Self-study questions on a minibinder for a Spirurina globin domain

Target, a GLOBIN domain-containing protein from Spirurina: ISCANSFKLVASNYDRIENNSSPSSRRSSYVASLNRIRIQQSFKASNKQFSKDLGRSIFKRSSLIRNEFRSFLADLPEDIFEKLSLAIFVVLSESVENINDMDKVINAVAKSFGEQFVELYHLGFRPDYFAVIADAAIAECVKLDGGMHKRCETTLAWSQLIAIIFTGVRDGYYARLRKFRRGSYGKR
Starting binder, a minibinder of 68 residues: MRRRARRRLARRIRRLQRRYARARGDSANSILRALLAFFLRVLRNKGSSIRTVDAIADAVEAALDRSR

A model of the two together, with the target as the first chain:
């Protein structure tokens, strides 16, 4: 109904917190308190209704968004696809369970997930696909709510969390890539 | 009861870690090996729920069984 008003209020609070407390962007790992509660409620309820392959659904949605990603997935061995699908579900599950300490989640899980994709470059993965996967993850996680909250509130909450997660995923990917280059003997 | 479940899980994790260490070295499985290492790293995270760790352990075990 009045989602525009709710969205404006949440955005204003986020801007005020960032401006008042932190002049840097380091606060990007913080999830607002109301958004934490909404995410926890949606995810907890869905575990009983959607005990199935959330990660699989995310990758399938991603392939509908981007043809290049669809081609990448089509060439993956089935066992690799299934493991990646479980891995992204694990990232989401760990993020929700530890949502009050996202720095821990980033360092323990999100960066490590991103590292897995460095070796998938040889199978056609490109880091531009991280944004596609993130968008699909938001859409699939919003579906978990099942109407428990207003859609704009649910979308804002999951968008905030997933943006934090995928910042960490990208950081892990590029940090691994830098180590790869540093370890090369032809480094010069 | 929770203590008993946690001890069983710790034993299972140690067995999977040993199996993973023995399975290393096959270059044809490098991507699968990287994913297994990721899952084992998550298993060491003490904040994970028992159900999440069980699901990961099941997936790792199935992958190791297929790679024999």
């Amino acid at each position: 109904i009045s989602c525009a008003n709710s969205f404006k209020l949440v955005a204003s609070n986020y801007d005020r917190i960032e401006n008042n407390s932190s002049p840097s962007s380091r606060r990007s790992s913080y999830v607002a308190s109301l958004n934490r509660i909404r995410i926890q409620q949606s995810f907890k309820a869905s575990n009983k209704q959607f005990s199935k392959d959330l990660g699989r659904s995310i990758f399938k949605r991603s392939s509908l968004i981007r043809n290049e990603f669809r081609s990448f997935l089509a060439d993956l061995p089935e066992d690799i696809f299934e493991k990646l699908s479980l891995a992204i579900f694990v990232v989401l599950s760990e993020s929700v369970e530890n949502i009050n300490d996202m720095d821990k989640v980033i360092n323990a899980v999100a960066k490590s997930f991103g590292e897995q994709f460095v070796e998938l470059y040889h199978l056609g993965f490109r880091p531009d696909y991280f944004a596609v996967i993130a968008d699909a993850a938001i859409a699939e996680c919003v579906k978990l709510d099942g109407g428990m909250h207003k859609r704009c509130e649910t979308t804002l909450a999951w968008s905030q969390l997933i943006a934090i997660i995928f910042t960490g995923v990208r950081d892990g990917y590029y940090a691994r890539l830098r180590k790869f280059r540093r370890g090369s003997y032809g480094k010069r | 009861m929770r203590r008993r479940a946690r001890r069983r899980l710790a034993r299972r994790i140690r067995r999977l870690q040993r199996r993973y260490a023995r399975a290393r070295g096959d270059s044809a499985n490098s991507i699968l090996r990287a994913l297994l290492a990721f899952f084992l790293r998550v298993l060491r995270n003490k904040g994970s729920s028992i159900r999440t760790v069980d699901a990961i352990a099941d997936a790792v075990e199935a992958a190791l069984d297929r790679s024999r």

The site in question is a helical face of the target. Greasy residues (I80, L84, L86, A87, V90, V91, A108, V109, F113, L120, L123) lie among charged ones: the lysines K52, K83 and K104, and the acids D79, E94, E97 and E119. Every structure and every outcome below is computed; none has been checked by measurement. Each mutant is built on the running best, the best-ranked design so far, which at first is the starting binder. The model cannot settle on a placement for that binder, so its contacts cannot be read. For each mutant, guess the outcome before reading the answer.

The first mutant carries A34T+S48Y+T52N. On the binder, position 34 is in helix 2, 48 in the loop after it and 52 in helix 3. The substitutions add a hydroxyl, a large aromatic ring and an amide. Does the mutant overtake the starting binder?

Prediction: it ranks lower, and the starting binder stays the running best. The mutant has no dependable placement either, so the contacts offer no reason.

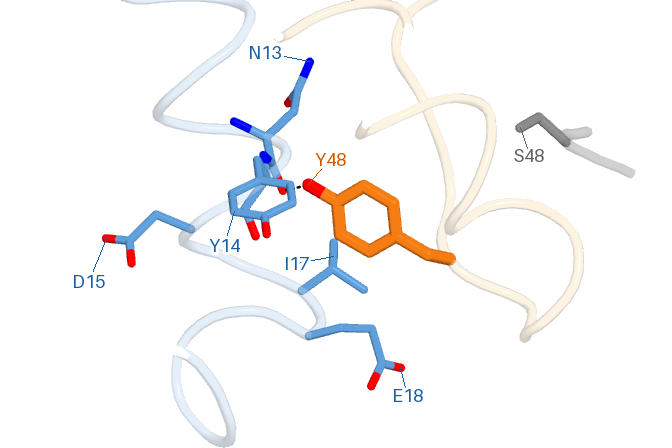
Close-up of S48Y, with the old side chain gray, the new one orange and target residues N13, Y14, D15, I17 and E18 blue. Dashes in these pictures mark polar contacts in a single prediction; the text follows the consensus of the predictions, so the two can differ.

The next mutant is L35A+A59L+R66H. It trims a leucine in helix 2, enlarges an alanine in helix 3, and swaps an arginine near the end of helix 3 for histidine. Old contacts are again unknown. What happens?

Prediction: the mutant comes out behind, and nothing is carried forward. Its placement is still unsettled, so the separate effects of less grease at 35 and more at 59 cannot be told apart.

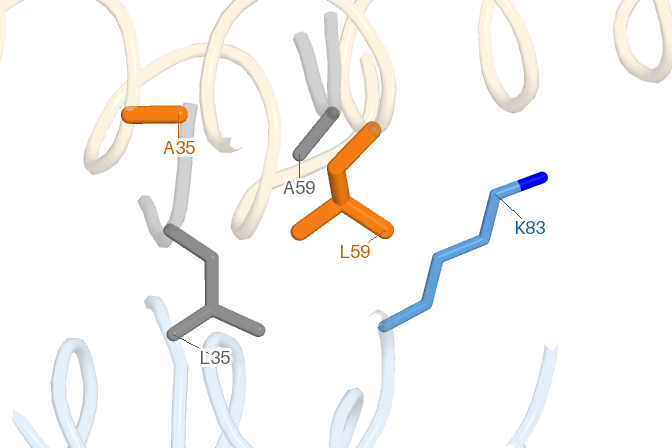
Close-up of L35A and A59L, with target residue K83.

Now F38K+F39W+A59V. Two neighboring phenylalanines in helix 2 become a lysine and a tryptophan, while position 59 gains a small branched side chain. With no reliable contacts for the old residues, is this mutant more likely to bind?

Prediction: less likely, by the model, and the running best is unchanged. No trustworthy contacts appear, so the result has no structural explanation.

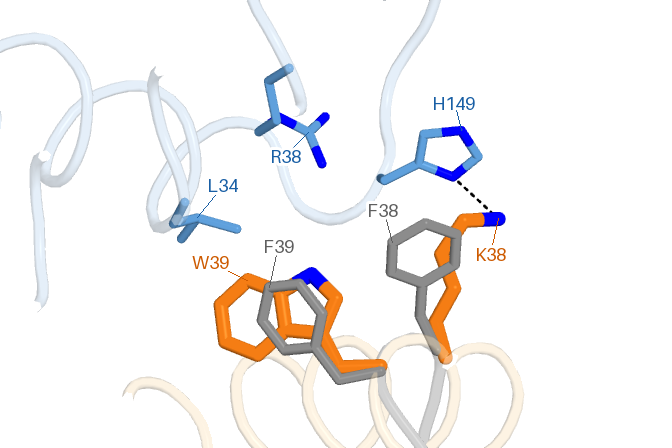
Close-up of F38K and F39W, with target residues L34, R38 and H149.

Consider L35K+V42I, both in helix 2. One substitution replaces a greasy side chain with a long positive one; the other adds a single carbon to a greasy one. What the old residues touch is not known. Which design ranks higher?

Prediction: the starting binder does, and it remains the running best. The mutant's placement is no clearer, and the model does not say which substitution matters.

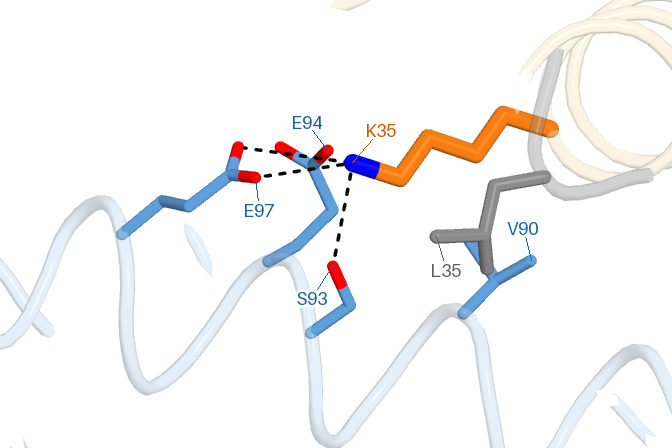
Close-up of L35K, with target residues V90, S93, E94 and E97.

The mutant F38Y+S49K+R66E adds a hydroxyl to a helix 2 ring, puts a positive charge in the loop, and reverses a charge in helix 3. The old contacts remain unreadable. Does it gain or lose ground?

Prediction: it loses ground, ranking lower than the starting binder. With no firm placement, the cause stays open.

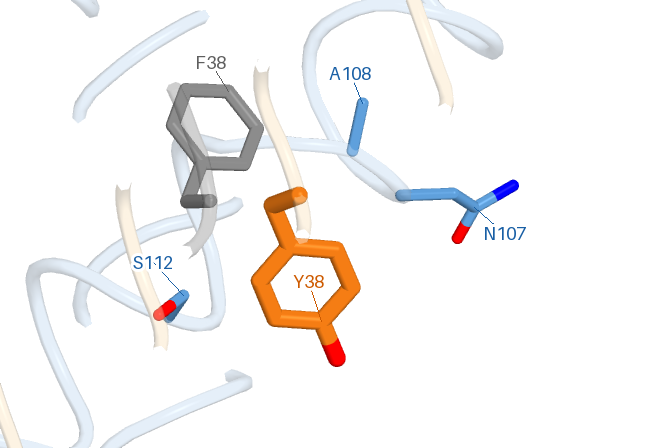
Close-up of F38Y, with target residues N107, A108 and S112.

Next comes G47H+S49N+A59E: two loop positions receive larger polar side chains, and a helix 3 alanine becomes an acid. The old residues have no readable contacts. How does it fare?

Prediction: it ranks far higher, and all three substitutions pass into the running best. The model now settles on a placement. The binder's E59 forms salt bridges with the target's K52 and K83 and packs against K83 and L86, though it also sits near the like-charged D79. H47 lies lightly against N98 and K104, and N49 against E97. An acid facing two lysines is a likely reason, but the three substitutions arrived together.

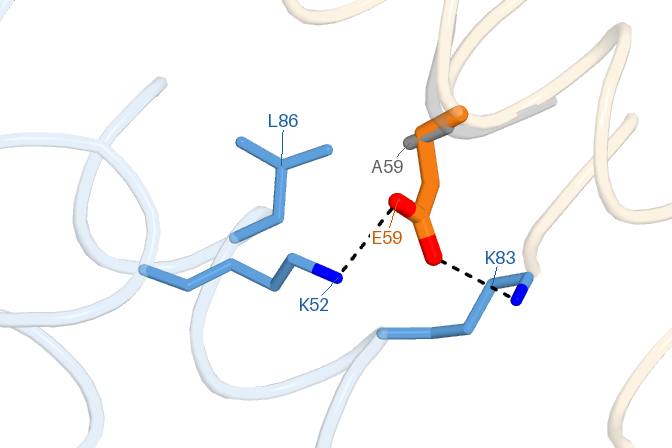
Close-up of A59E, with target residues K52, K83 and L86.

With contacts now visible, take A34Y+L36T+T52S. In the running best, A34 lightly touches the target's Q116, L36 touches K83, and T52 touches V90 and S93. Can these positions take the substitutions?

Prediction: the mutant falls far behind, the confident placement disappears, and the running best stands. Tyrosine may be too bulky where a small alanine sat, but the other two substitutions could also contribute.

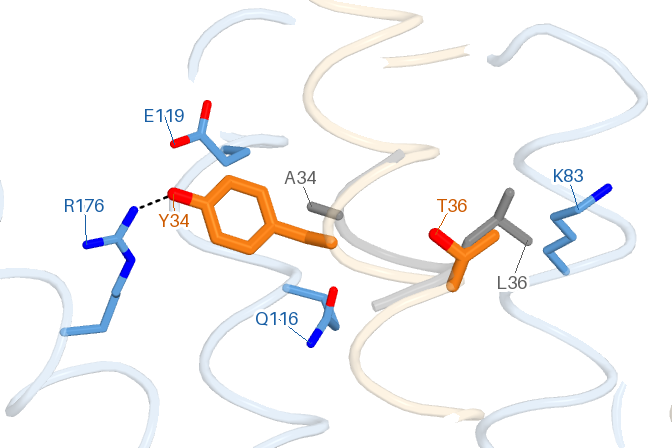
Close-up of A34Y and L36T, with target residues K83, Q116, E119 and R176.

The mutant L36D+F39K+E59Y also changes three contact positions. L36 lightly touches K83; F39 packs against K83, L86 and A87; E59 holds its salt bridges with K52 and K83. What does the model say?

Prediction: it is much less likely to bind, by the model, and no clear placement survives. The running best is kept. One plausible reason is that lysine at 39 brings a positive charge to a spot beside the target's K83, though the trio cannot be separated.

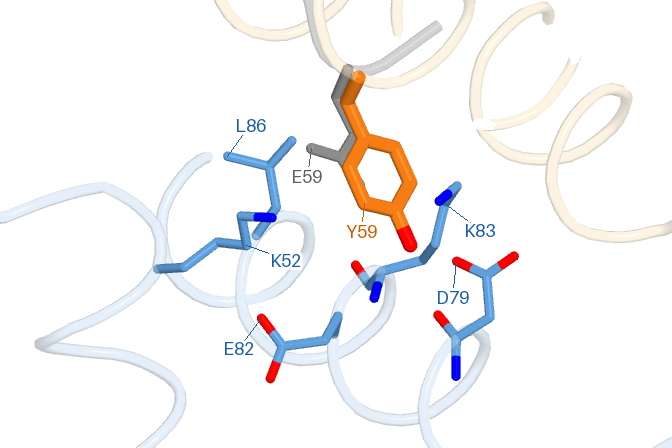
Close-up of E59Y, with the mutant laid onto the earlier design's pose and target residues K52, D79, E82, K83 and L86.

Now A34G+V53K. A34 grazes Q116, and V53, in helix 3, has no steady contact with the target. One substitution removes a methyl group and the other adds a positive charge. Is there any effect?

Prediction: the mutant ranks higher, and both substitutions are carried forward. G34 still grazes Q116 and K53 still has no steady contact. Elsewhere, F38 now packs on V90 and V91 and A55 on F50, while E59 no longer packs on K83. These shifts accompany the gain, but do not show which substitution earns it.

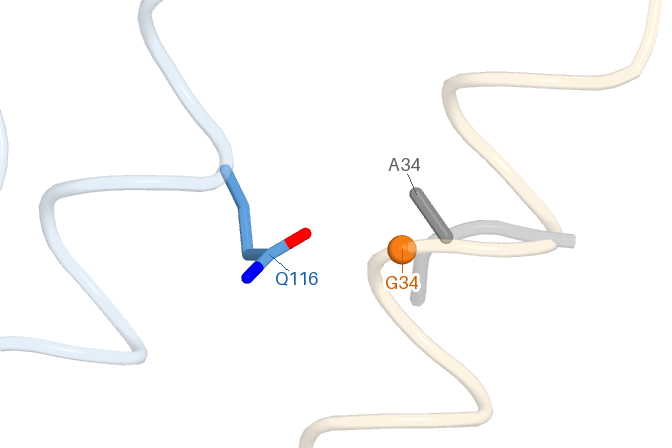
Close-up of A34G, with target residue Q116.

Try L32F+F38Y+E59L. L32 packs on the target's I80 and K83. F38 fills a greasy patch of A87, V90, V91, V109, S112 and F113. E59 pairs with K52 and K83 and packs on L86. Does this mutant beat the running best?

Prediction: no, it comes out behind, so the running best is unchanged. F32 keeps the same contacts. The side chain of Y38 hydrogen-bonds to the backbone of A87 and touches Q116, but loses V90 and V91. L59 packs on F50 and L86 without the salt bridges, and the loss of that charge pairing is a likely contributor.

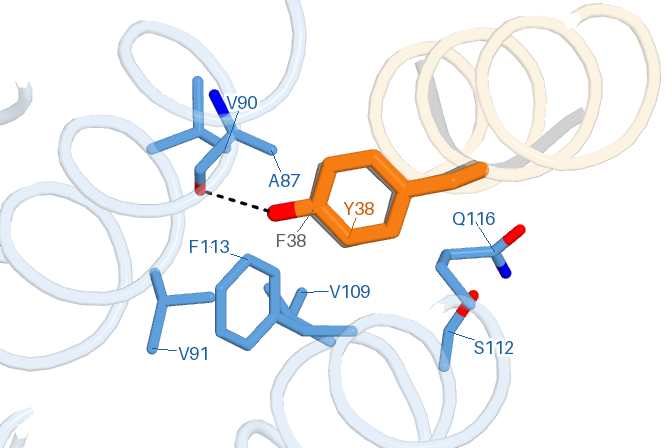
Close-up of F38Y, with target residues A87, V90, V91, V109, S112, F113 and Q116.

In L32D+S48Y, a leucine packed on I80 and K83 becomes an acid, and a loop serine that hydrogen-bonds to the target's E94 becomes a tyrosine. K83 is positive, but D79 is close by. Which way does the ranking go?

Prediction: the mutant ranks lower and is not carried forward. D32 does form a salt bridge with K83, yet it sits near D79, and repulsion there may offset the gain. Y48 has no steady contact. R41 also trades hydrogen bonds to the backbones of N107 and A108 for one to S112.

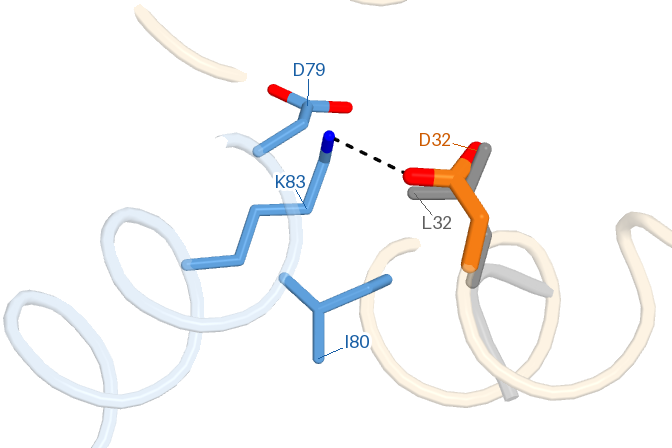
Close-up of L32D, with target residues D79, I80 and K83.

The mutant I31H+N49Y+A55F changes helix 2, the loop and helix 3. I31 packs on the target's I80, E119 and L120; N49 brushes E97; A55 packs on F50. What follows from a more polar residue at 31 and larger rings at 49 and 55?

Prediction: a large drop, with the running best retained. H31 loses I80 but keeps E119 and L120. Y49 packs on E97, F55 stays on F50, and R41 loses its hydrogen bonds to the backbones of N107 and A108. Histidine is probably too polar for the greasy spot held by I31, although the new rings may share the blame.

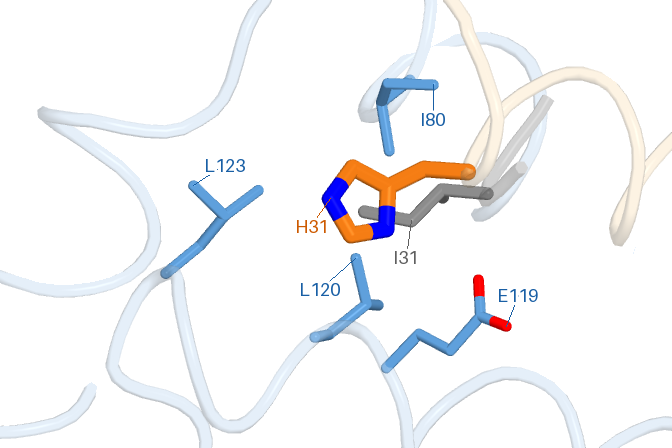
Close-up of I31H, with target residues I80, E119, L120 and L123.

Next, L35I+R66L. L35 packs on I80 and Q116. R66 forms a salt bridge with the target's D79 while lying close to the like-charged K83. Does giving up that salt bridge cost much?

Prediction: the two designs rank about level, and the running best stays as it is. I35 packs on K83 and L84, and its backbone hydrogen-bonds to Q116. L66 touches nothing steadily. Perhaps R66's attraction to D79 was partly cancelled by its closeness to K83.

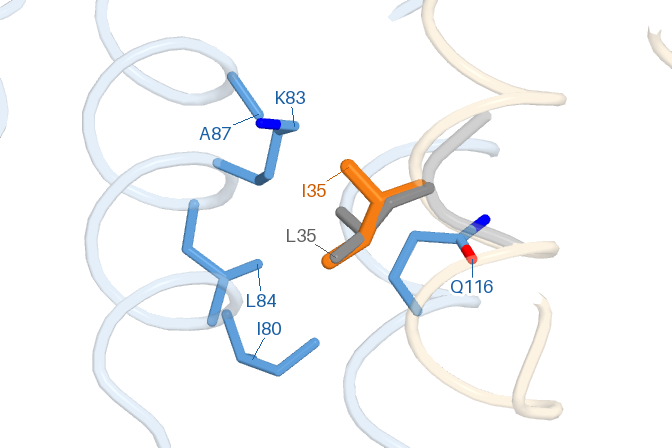
Close-up of L35I, with target residues I80, K83, L84, A87 and Q116.

Consider I13V+S30P+L32V. I13, in helix 1, has no steady contact with the target; S30, at the start of helix 2, hydrogen-bonds to E119; L32 packs on I80 and K83. What is the result?

Prediction: the mutant comes out ahead, and all three substitutions join the running best. P30 loses the bond to E119, V32 keeps only K83, and V13 still touches nothing steadily. In return, I31 reaches L123, L35 packs on K83 instead of I80, and H47 packs on K104; A55 lets go of F50. The contacts do not clearly explain the gain or assign it to one substitution.

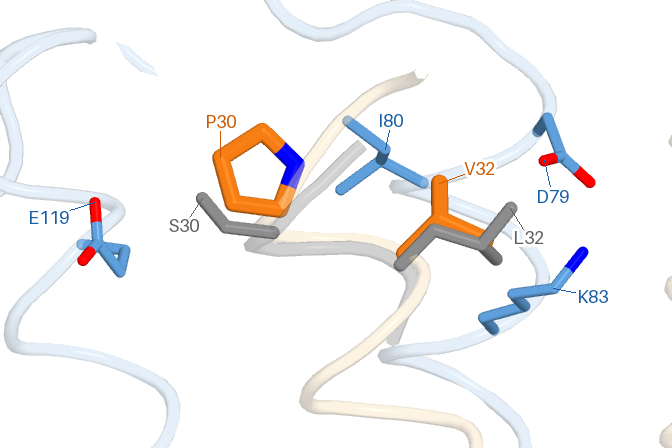
Close-up of L32V and S30P, with target residues D79, I80, K83 and E119.

The mutant N29W+F38T+N45H changes two loop residues and a central ring. N29 grazes I80, F38 packs on A87, V90, V91, V109, S112, F113 and Q116, and N45 hydrogen-bonds to E94. How does it compare?

Prediction: it ranks far lower, and the running best holds. T38 packs only on S112, W29 has no steady contact, and H45 keeps the bond to E94. I31 also loses L123, and F39 loses K83. Threonine is likely too small and too polar to replace the ring, though W29 could add to the damage.

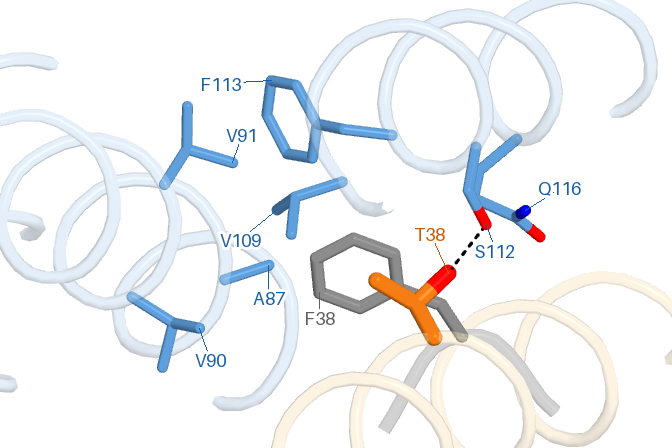
Close-up of F38T, with target residues A87, V90, V91, V109, S112, F113 and Q116.

Finally, N29A+R41V+E59A shortens three side chains. N29 grazes I80, R41 lightly touches A108 and S112, and E59 pairs with K52 and K83 while packing on L86. Can the interface spare them?

Prediction: not without a cost, since the mutant comes out behind and the running best is unchanged. A29 has no steady contact, V41 touches only A108, and A59 only L86. Losing E59's charge pairing with the two lysines is the likeliest reason, but the other changes may matter too.

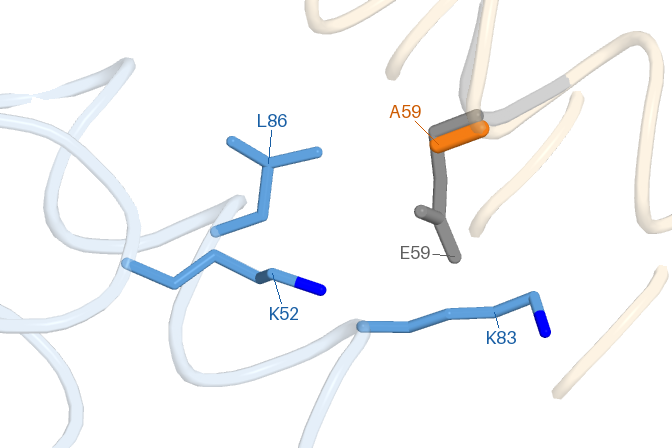
Close-up of E59A, with target residues K52, K83 and L86.

The overall best is therefore the starting binder plus I13V+S30P+L32V+A34G+G47H+S49N+V53K+A59E. It ranks far above the start, and its modelled interface is confident.

Final design: MRRRARRRLARRVRRLQRRYARARGDSANPIVRGLLAFFLRVLRNKHSNIRTKDAIADEVEAALDRSR

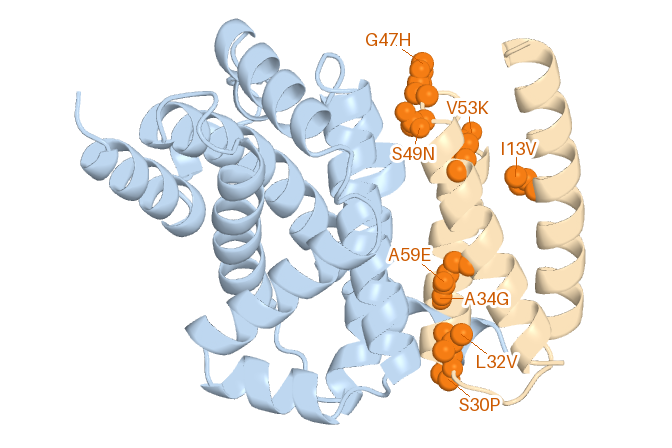
The whole final complex, with the target pale blue, the binder pale orange and the side chains that differ from the start shown as orange spheres.

What does this target want from a binder? The predictions favor a greasy helix 2 with polar and charged contacts around it. F38 is its center: lysine, tyrosine and threonine there all belong to lower-ranked mutants, so a plain aromatic ring looks best. F39 and I31 also favor greasy side chains, and L36 seems worth keeping. Position 35 accepts leucine or isoleucine, while its alanine and lysine mutants rank lower. Position 32 tolerates valine, and aspartate beside D79 looks unwise. Position 34 should stay small.

In helix 3, position 59 favors glutamate, which can pair with K52 and K83; alanine, leucine and tyrosine in its place all come in lower-ranked mutants. R66's salt bridge with D79 appears dispensable. In the loop, small polar residues suit the acids: N45 and S48 hydrogen-bond to E94, and N49 packs on E97, while H47 meets K104. Tyrosine at 48 or 49 is best avoided. Nearly all these substitutions were tried in groups, so each lesson is a lead to test alone, not a settled rule.